# Side-chain replacements in a nanobody against a DUF3788 family protein

The target was a DUF3788 family protein from Bacteroidota.

Target sequence: MEEKILLRDPDVEPTDKVIEDSLGKDAYEIYKTLIEVITGKYKLAYEWRFYKDGNAWLCKVTNKKKTVFWLSLWEIFIKTGFYFTEKTKGGINNLPIDIEIKEKFSSSVSIGKLFALSLDIKKTEDLKDFEEIMRYKLLKS

Starting nanobody, numbered sequentially along the chain: QLQLVESGGGLVQAGGSMRLSCAASRNIITYGLGWHRQAPGKQRELVAKIFEDNIDYADSVKGRFTISRDNTKNTVYLQMNSLKVEDTAVYYCAAFHPPMFTMYWGQGTQVTVSS

Backbone model:
């Protein structure tokens, strides 16, 4: 199935209403929960910017100016993505997360000296594994 | 969304050289770029990749192949020297967009190395 990214109009900023209209109600509730967790529980900042080379609004989530993860909205999921180094990638195997995530990560894209971990969130239960990965990223920053 | 179009493939004698080009439909300065290949009956394998100043090669091509990019032309190249029959494959251009965690592929160009 072909994946299609949302939020592709540079003149339409991704307010909560725009995001809800794009995702629909069920996915928007997941998005809201994710945002409340990162800003409330973890005190992270986030910024939506339009990226011309990707032709979409993308969200960068930071802890004191250090990137923690990227977030983007797609038709059938919310995509989150993390970068790990050679020194930190191994710790993913020790997390209490779905084995399929670990297997996907072990064969995933490396770019420069970084290793990409992508997690697509389709349902609320996916947020548990997301939070484990994000917590690990924060500890190793 | 991002389109990649390979060119420059064809038939070449062993020991010869060939340069592949890959034109991108938009600016790729922030992308990780690479070449992969797939020989008949085999799985697609990484040949070379470049991101910023980091370049990596598969062991089988190291010293013979060179990846480069021209950001002003939205183009990535693969210079292939000292070609061997074993290099015969369809070569695919690949681009990875780091903020989107998305990989894009070209349709491929055939390289055939005859003895």
């Amino acid at each position: 199935m072909e994946e299609k990214i949302l939020l592709r109009d540079p003149d339409v900023e991704p307010t909560d209403k725009v995001i809800e209209d794009s995702l629909g109600k069920d996915a928007y509730e997941i998005y809201k929960t994710l945002i409340e967790v990162i800003t409330g529980k973890y005190k992270l900042a986030y910024e939506w910017r339009f990226y011309k080379d990707g032709n979409a609004w993308l969200c960068k989530v930071t802890n004191k100016k250090k990137t923690v993860f990227w977030l983007s909205l797609w038709e059938i999921f919310i995509k989150t993505g993390f970068y790990f180094t050679e020194k930190t990638k191994g710790g993913i195997n020790n997390l209490p997360i779905d084995i399929e995530i670990k297997e996907k990560f072990s064969s995933s894209v490396s770019i420069g000296k970084l290793f990409a971990l992508s997690l697509d969130i389709k349902k609320t239960e996916d947020l548990k594994d997301f939070e484990e990965i994000m917590r690990y990223k924060l500890l190793k920053s | 969304q991002l389109q990649l179009v390979e060119s420059g493939g064809g038939l070449v004698q062993a020991g010869g050289s060939m340069r592949l080009s890959c034109a991108a439909s938009r600016n790729i300065i922030t992308y990780g770029l690479g070449w992969h290949r797939q020989a008949p009956g085999k799985q697609r394998e990484l040949v070379a990749k470049i991101f910023e100043d980091n370049i990596d090669y598969a062991d089988s091509v190291k010293g013979r192949f060179t990846i480069s990019r021209d950001n002003t032309k939205n183009t990535v190249y693969l210079q292939m020297n000292s070609l061997k029959v074993e290099d015969t494959a369809v070569y695919y251009c690949a681009a990875f967009h780091p903020p989107m965690f998305t990989m894009y592929w070209g349709q491929g160009t055939q390289v055939t190395v005859s003895s």

All structures and binding effects here were computed rather than measured, so they may be mistaken.

## 1. Lys49Ser

The starting nanobody served as the first template, and replacing its CDR2 residue Lys49 with serine was predicted to diminish binding sharply. The lysine had hydrogen-bonded to the backbone and side chain of target Ser110. Serine was probably too short to do the same, although this design could not be placed reliably on the target.

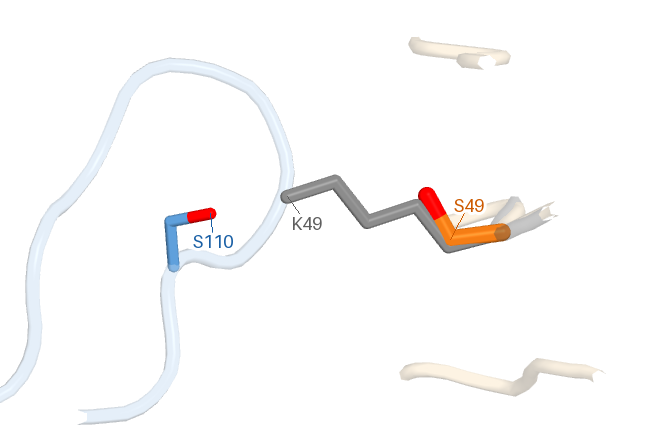
Lys49Ser laid onto the template's pose near target Ser110, with the old side chain gray, the new one orange and the target blue. The close-ups each come from a single predicted structure, whose polar contacts are dashed; only those that persist from model to model count as bonds in the text.

## 2. Phe51Leu

Phe51Leu, also in CDR2, greatly diminished predicted binding. The phenylalanine ring had rested against target Ile111, and with leucine no dependable pose emerged. Both residues are hydrophobic, which suggested that the ring's size or flat shape mattered.

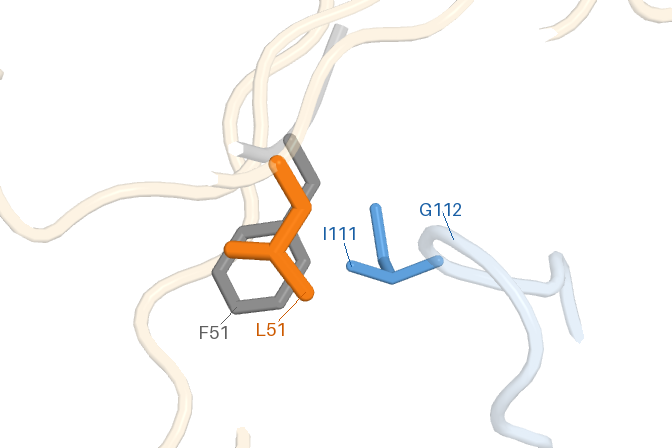
Phe51Leu beside target Ile111 and Gly112.

## 3. Thr102Val

In CDR3, Thr102Val was predicted to boost binding strongly. Threonine had only grazed target Trp74 and Lys79, whereas valine settled against Trp74. Valine has a methyl group where threonine has a hydroxyl, which probably made it a better neighbor for the largely nonpolar indole ring. This design became the template.

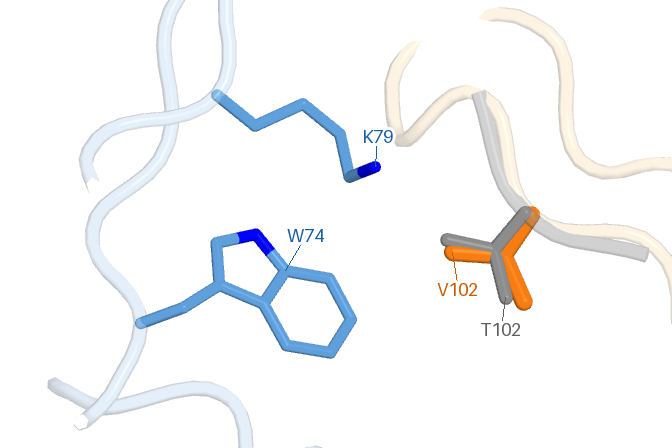
Thr102Val with target Trp74 and Lys79.

## 4. His97Tyr

The CDR3 replacement His97Tyr left predicted binding about the same. Histidine's hydrogen bond to target Asp53 gave way to packing against target Asp53 and Gly54. The larger ring may have made up for the lost bond, and the template kept histidine.

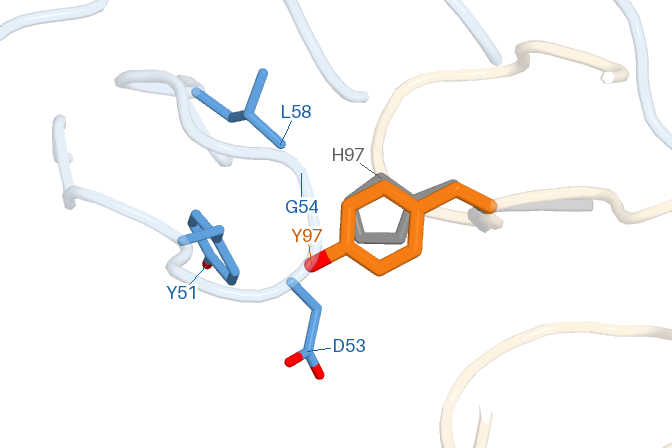
His97Tyr among target Tyr51, Asp53, Gly54 and Leu58.

## 5. Tyr31Phe

Removing a CDR1 hydroxyl through Tyr31Phe was predicted to diminish binding. The ring still lay against target Asp53, but the hydrogen bond to that residue's backbone was gone. That bond was the likely reason tyrosine suited this target loop better.

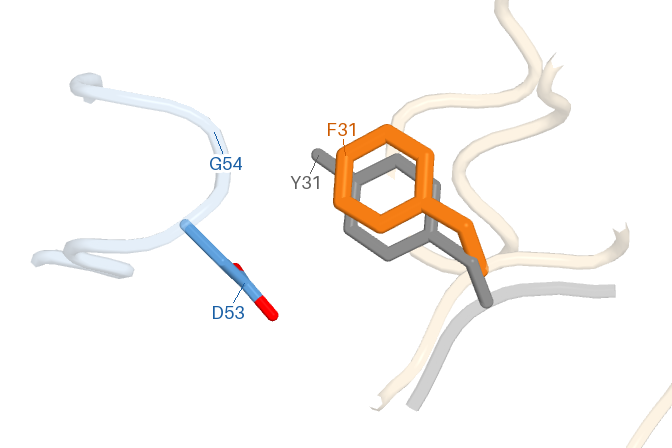
Tyr31Phe next to target Asp53 and Gly54.

## 6. Lys49Tyr

With Lys49Tyr in CDR2, modelled binding diminished steeply. Tyrosine leaned on target Ile111 and Gly112 instead of hydrogen-bonding to Ser110. Elsewhere, binder Asn54, Phe96 and Pro98 lost their respective contacts with target Gly112, Val109 and Ile111, suggesting that the bulky ring disturbed the fit along this loop.

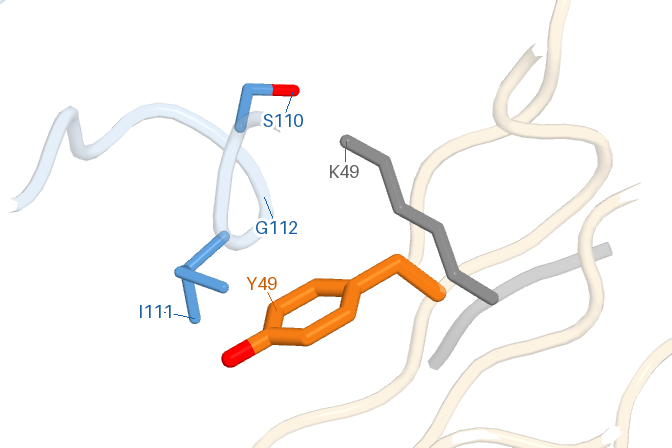
Lys49Tyr alongside target Ser110, Ile111 and Gly112.

## 7. Pro99Ala

Pro99Ala in CDR3 made little difference to predicted binding, and proline stayed. Alanine preserved the contact with target Trp70. Binder His97 gained packing against target Asp53, while binder Pro98 lost it against target Ile111. Proline's rigid ring appeared dispensable at position 99.

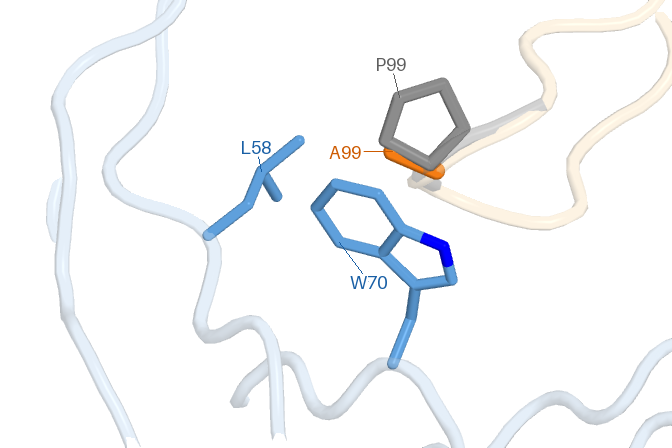
Pro99Ala near target Leu58 and Trp70.

## 8. Tyr31Lys

The CDR1 replacement Tyr31Lys was predicted to diminish binding severely. Lysine formed a salt bridge with target Asp53, and binder His97 gained packing against the same residue. However, tyrosine's ring contact and its hydrogen bond to the Asp53 backbone disappeared. Pairing opposite charges was apparently a poor substitute, perhaps because charged groups pay a price for shedding water.

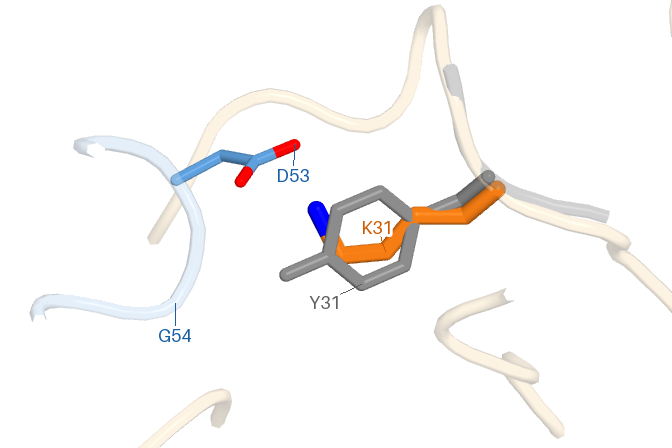
Lysine and tyrosine compared for Tyr31Lys, beside target Asp53 and Gly54.

## 9. Asn54Tyr

Asn54Tyr in CDR2 boosted predicted binding. Asparagine had touched target Gly112, and tyrosine extended that contact to Lys113. Glycine leaves the backbone accessible and lysine has a long nonpolar stem, so the pair plausibly offered a good surface for a ring. This design, carrying Tyr54 and Val102, became the template.

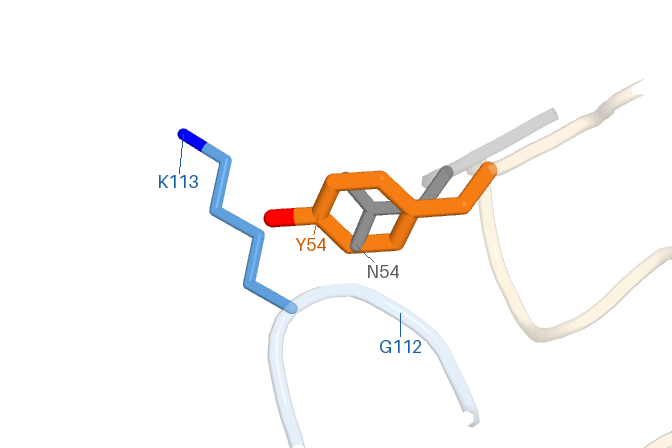
Asn54Tyr with target Gly112 and Lys113.

## 10. Lys49Leu

Predicted binding was much diminished by Lys49Leu in CDR2. The hydrogen bonds to target Ser110 vanished and the nanobody shifted, bringing its Leu49 and Phe51 against target Leu114.

CDR1 also rearranged around target Asp53. Binder Arg26 traded packing for a salt bridge, Thr30 lost its hydrogen bond, and Tyr31 bonded to the side chain instead of the backbone. Lys49 may therefore have helped orient the whole nanobody.

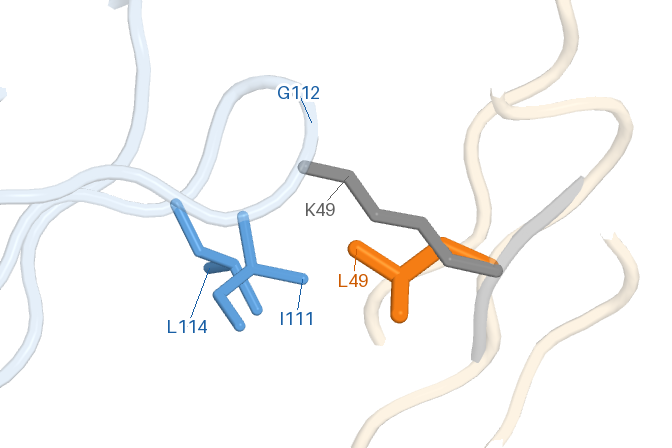
Lys49Leu near target Ile111, Gly112 and Leu114, with the template laid onto the new pose.

## 11. Phe96Ile

In CDR3, Phe96Ile was expected to diminish binding substantially. Phenylalanine had spanned target Tyr83, Val109 and Ile111, but isoleucine reached only Ile111. Binder Phe51, His97 and Pro98 gained contacts with target Gly112, Tyr51 and Tyr83, respectively, yet these apparently could not replace a broad ring bridging the target's strand and loop.

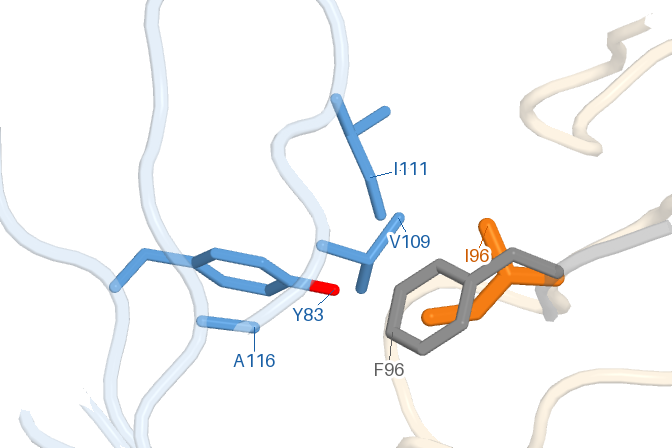
Phe96Ile amid target Tyr83, Val109, Ile111 and Ala116.

## 12. Arg26Asn

Computed binding held roughly steady with Arg26Asn in CDR1, and the replacement was not carried forward. Asparagine stayed against target Asp53 and added a hydrogen bond to the backbone of target Lys52. A positive charge seemed unnecessary here, despite the nearby acid.

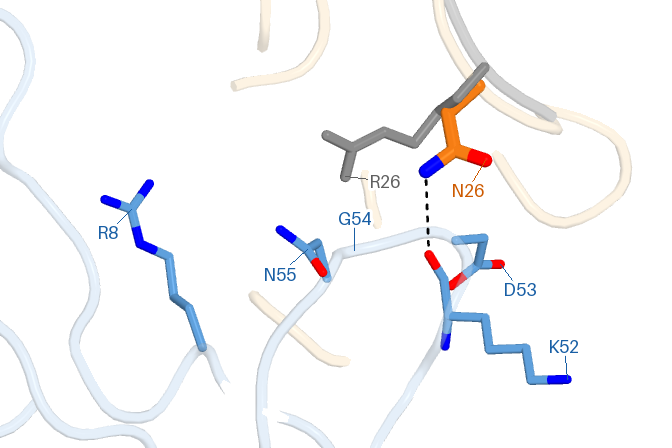
Arg26Asn with target Arg8 and the stretch from Lys52 to Asn55.

## 13. Pro99Leu

Pro99Leu in CDR3 was predicted to leave binding essentially unchanged, so the template stood. Leucine kept proline's contacts with target Tyr51 and Trp70 and added Leu58. Binder Phe96 gained packing against target Ala116, and binder His97 gained it against target Asp53 as binder Arg26 lost it. The added hydrophobic contact brought no evident benefit.

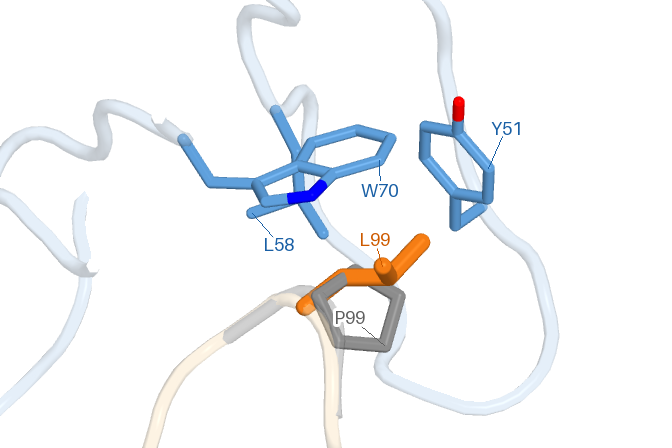
Pro99Leu beside target Tyr51, Leu58 and Trp70.

## 14. Phe51Tyr

Adding a hydroxyl in the binder's CDR2 through Phe51Tyr had no clear effect on predicted binding, and phenylalanine was retained. Either ring lay against target Ile111. Taken with the leucine design, this pointed to a preference for an aromatic side chain.

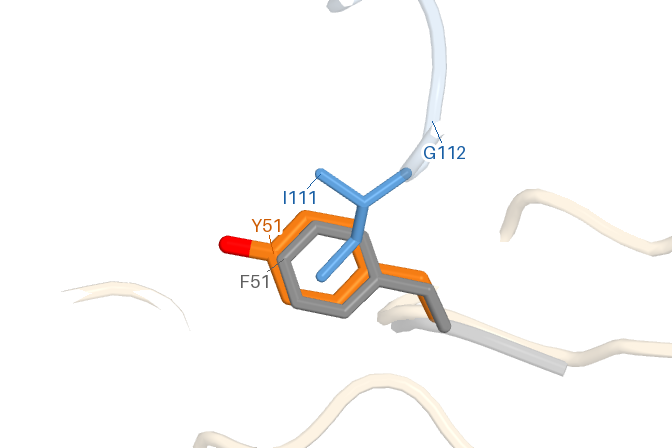
The binder's Phe51Tyr next to target Ile111 and Gly112.

## 15. Phe101Trp

The CDR3 replacement Phe101Trp was predicted to diminish binding drastically. Phenylalanine had nestled against the target's strands, among Trp70, Gly81, Phe82, Tyr83, Ala116 and Ser118. Tryptophan may have been too large for that space, but its pose was too uncertain to confirm this.

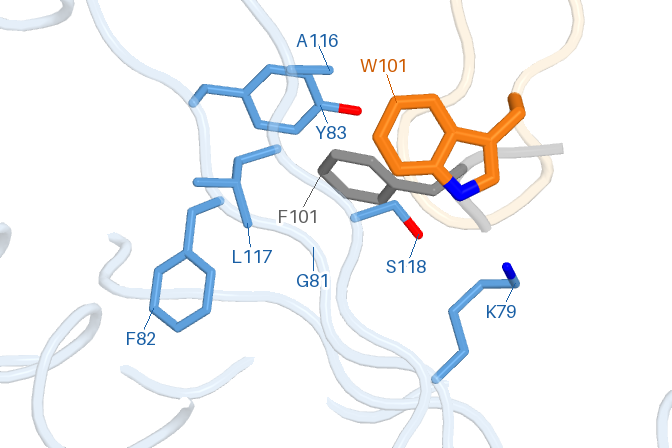
Phe101Trp among target residues including Gly81, Phe82, Tyr83, Ala116 and Ser118.

## 16. Pro99Asn

Modelled binding scarcely moved with Pro99Asn in CDR3, and proline again remained. Asparagine touched target Trp70 but no longer Tyr51. As in the alanine design, binder His97 gained packing against target Asp53 and binder Pro98 lost it against target Ile111. Even a polar residue seemed acceptable here.

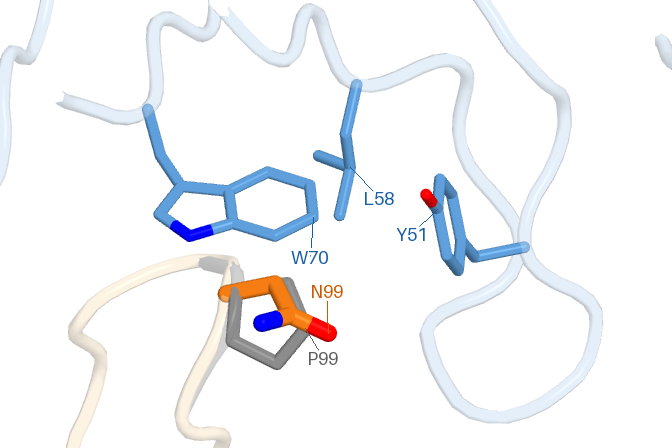
Pro99Asn near target Tyr51, Leu58 and Trp70.

## 17. Phe101Ser

Phe101Ser in CDR3 diminished predicted binding by a wide margin. Serine hydrogen-bonded to target Tyr83, and binder Phe96 picked up target Ala116, but the extensive packing of the Phe101 ring was lost. The small polar side chain probably left this site underfilled.

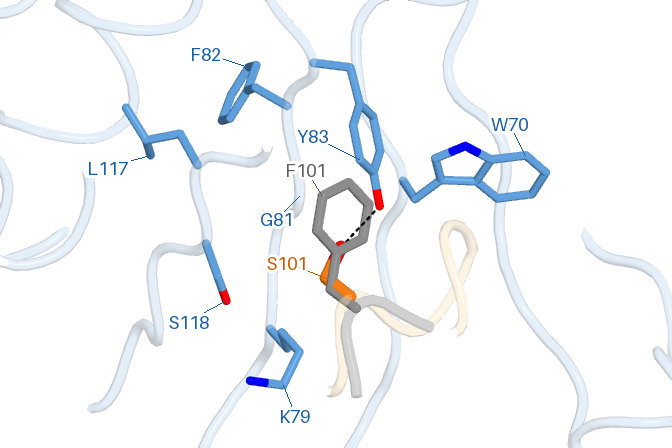
Phe101Ser with target residues including Trp70, Gly81, Phe82, Tyr83 and Ser118.

## The final design and what the predictions favor

The best design was design 9, which combined Thr102Val with Asn54Tyr. It had a confidently modelled interface and was predicted to bind far better than the starting nanobody.

Final sequence: QLQLVESGGGLVQAGGSMRLSCAASRNIITYGLGWHRQAPGKQRELVAKIFEDYIDYADSVKGRFTISRDNTKNTVYLQMNSLKVEDTAVYYCAAFHPPMFVMYWGQGTQVTVSS

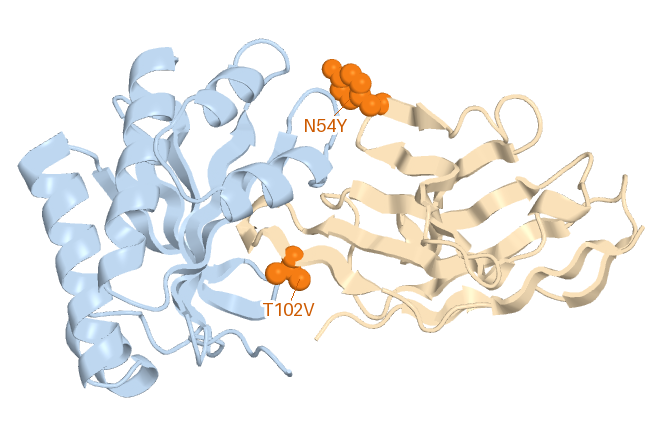
The final complex, with the target pale blue, the binder pale orange and the Asn54Tyr and Thr102Val side chains as orange spheres.

Against the target's strands, the predictions favored closely fitting nonpolar side chains in CDR3. Binder Phe101 covered the site around target Gly81, Phe96 linked target Tyr83 to Val109 and Ile111, and Val102 met target Trp74. Binder Pro98, Met100 and Met103 also made contacts, as did Thr30 in CDR1, but their importance went untested.

Along the target loop from Ser110 to Lys113, the preferred binder residues were a hydrogen-bonding lysine at 49, phenylalanine or tyrosine at 51, and tyrosine at 54. At target Asp53, the predictions favored binder Tyr31, with both its ring and its hydroxyl. Binder positions 26, 97 and 99 tolerated the replacements tried without a clear gain.

The changes to avoid, by these predictions, were giving up the binder's Lys49 or Tyr31, swapping its rings at 51 or 96 for branched aliphatic side chains, and making Phe101 larger or much smaller. A new salt bridge or hydrogen bond did not make up for losing a well-seated aromatic ring.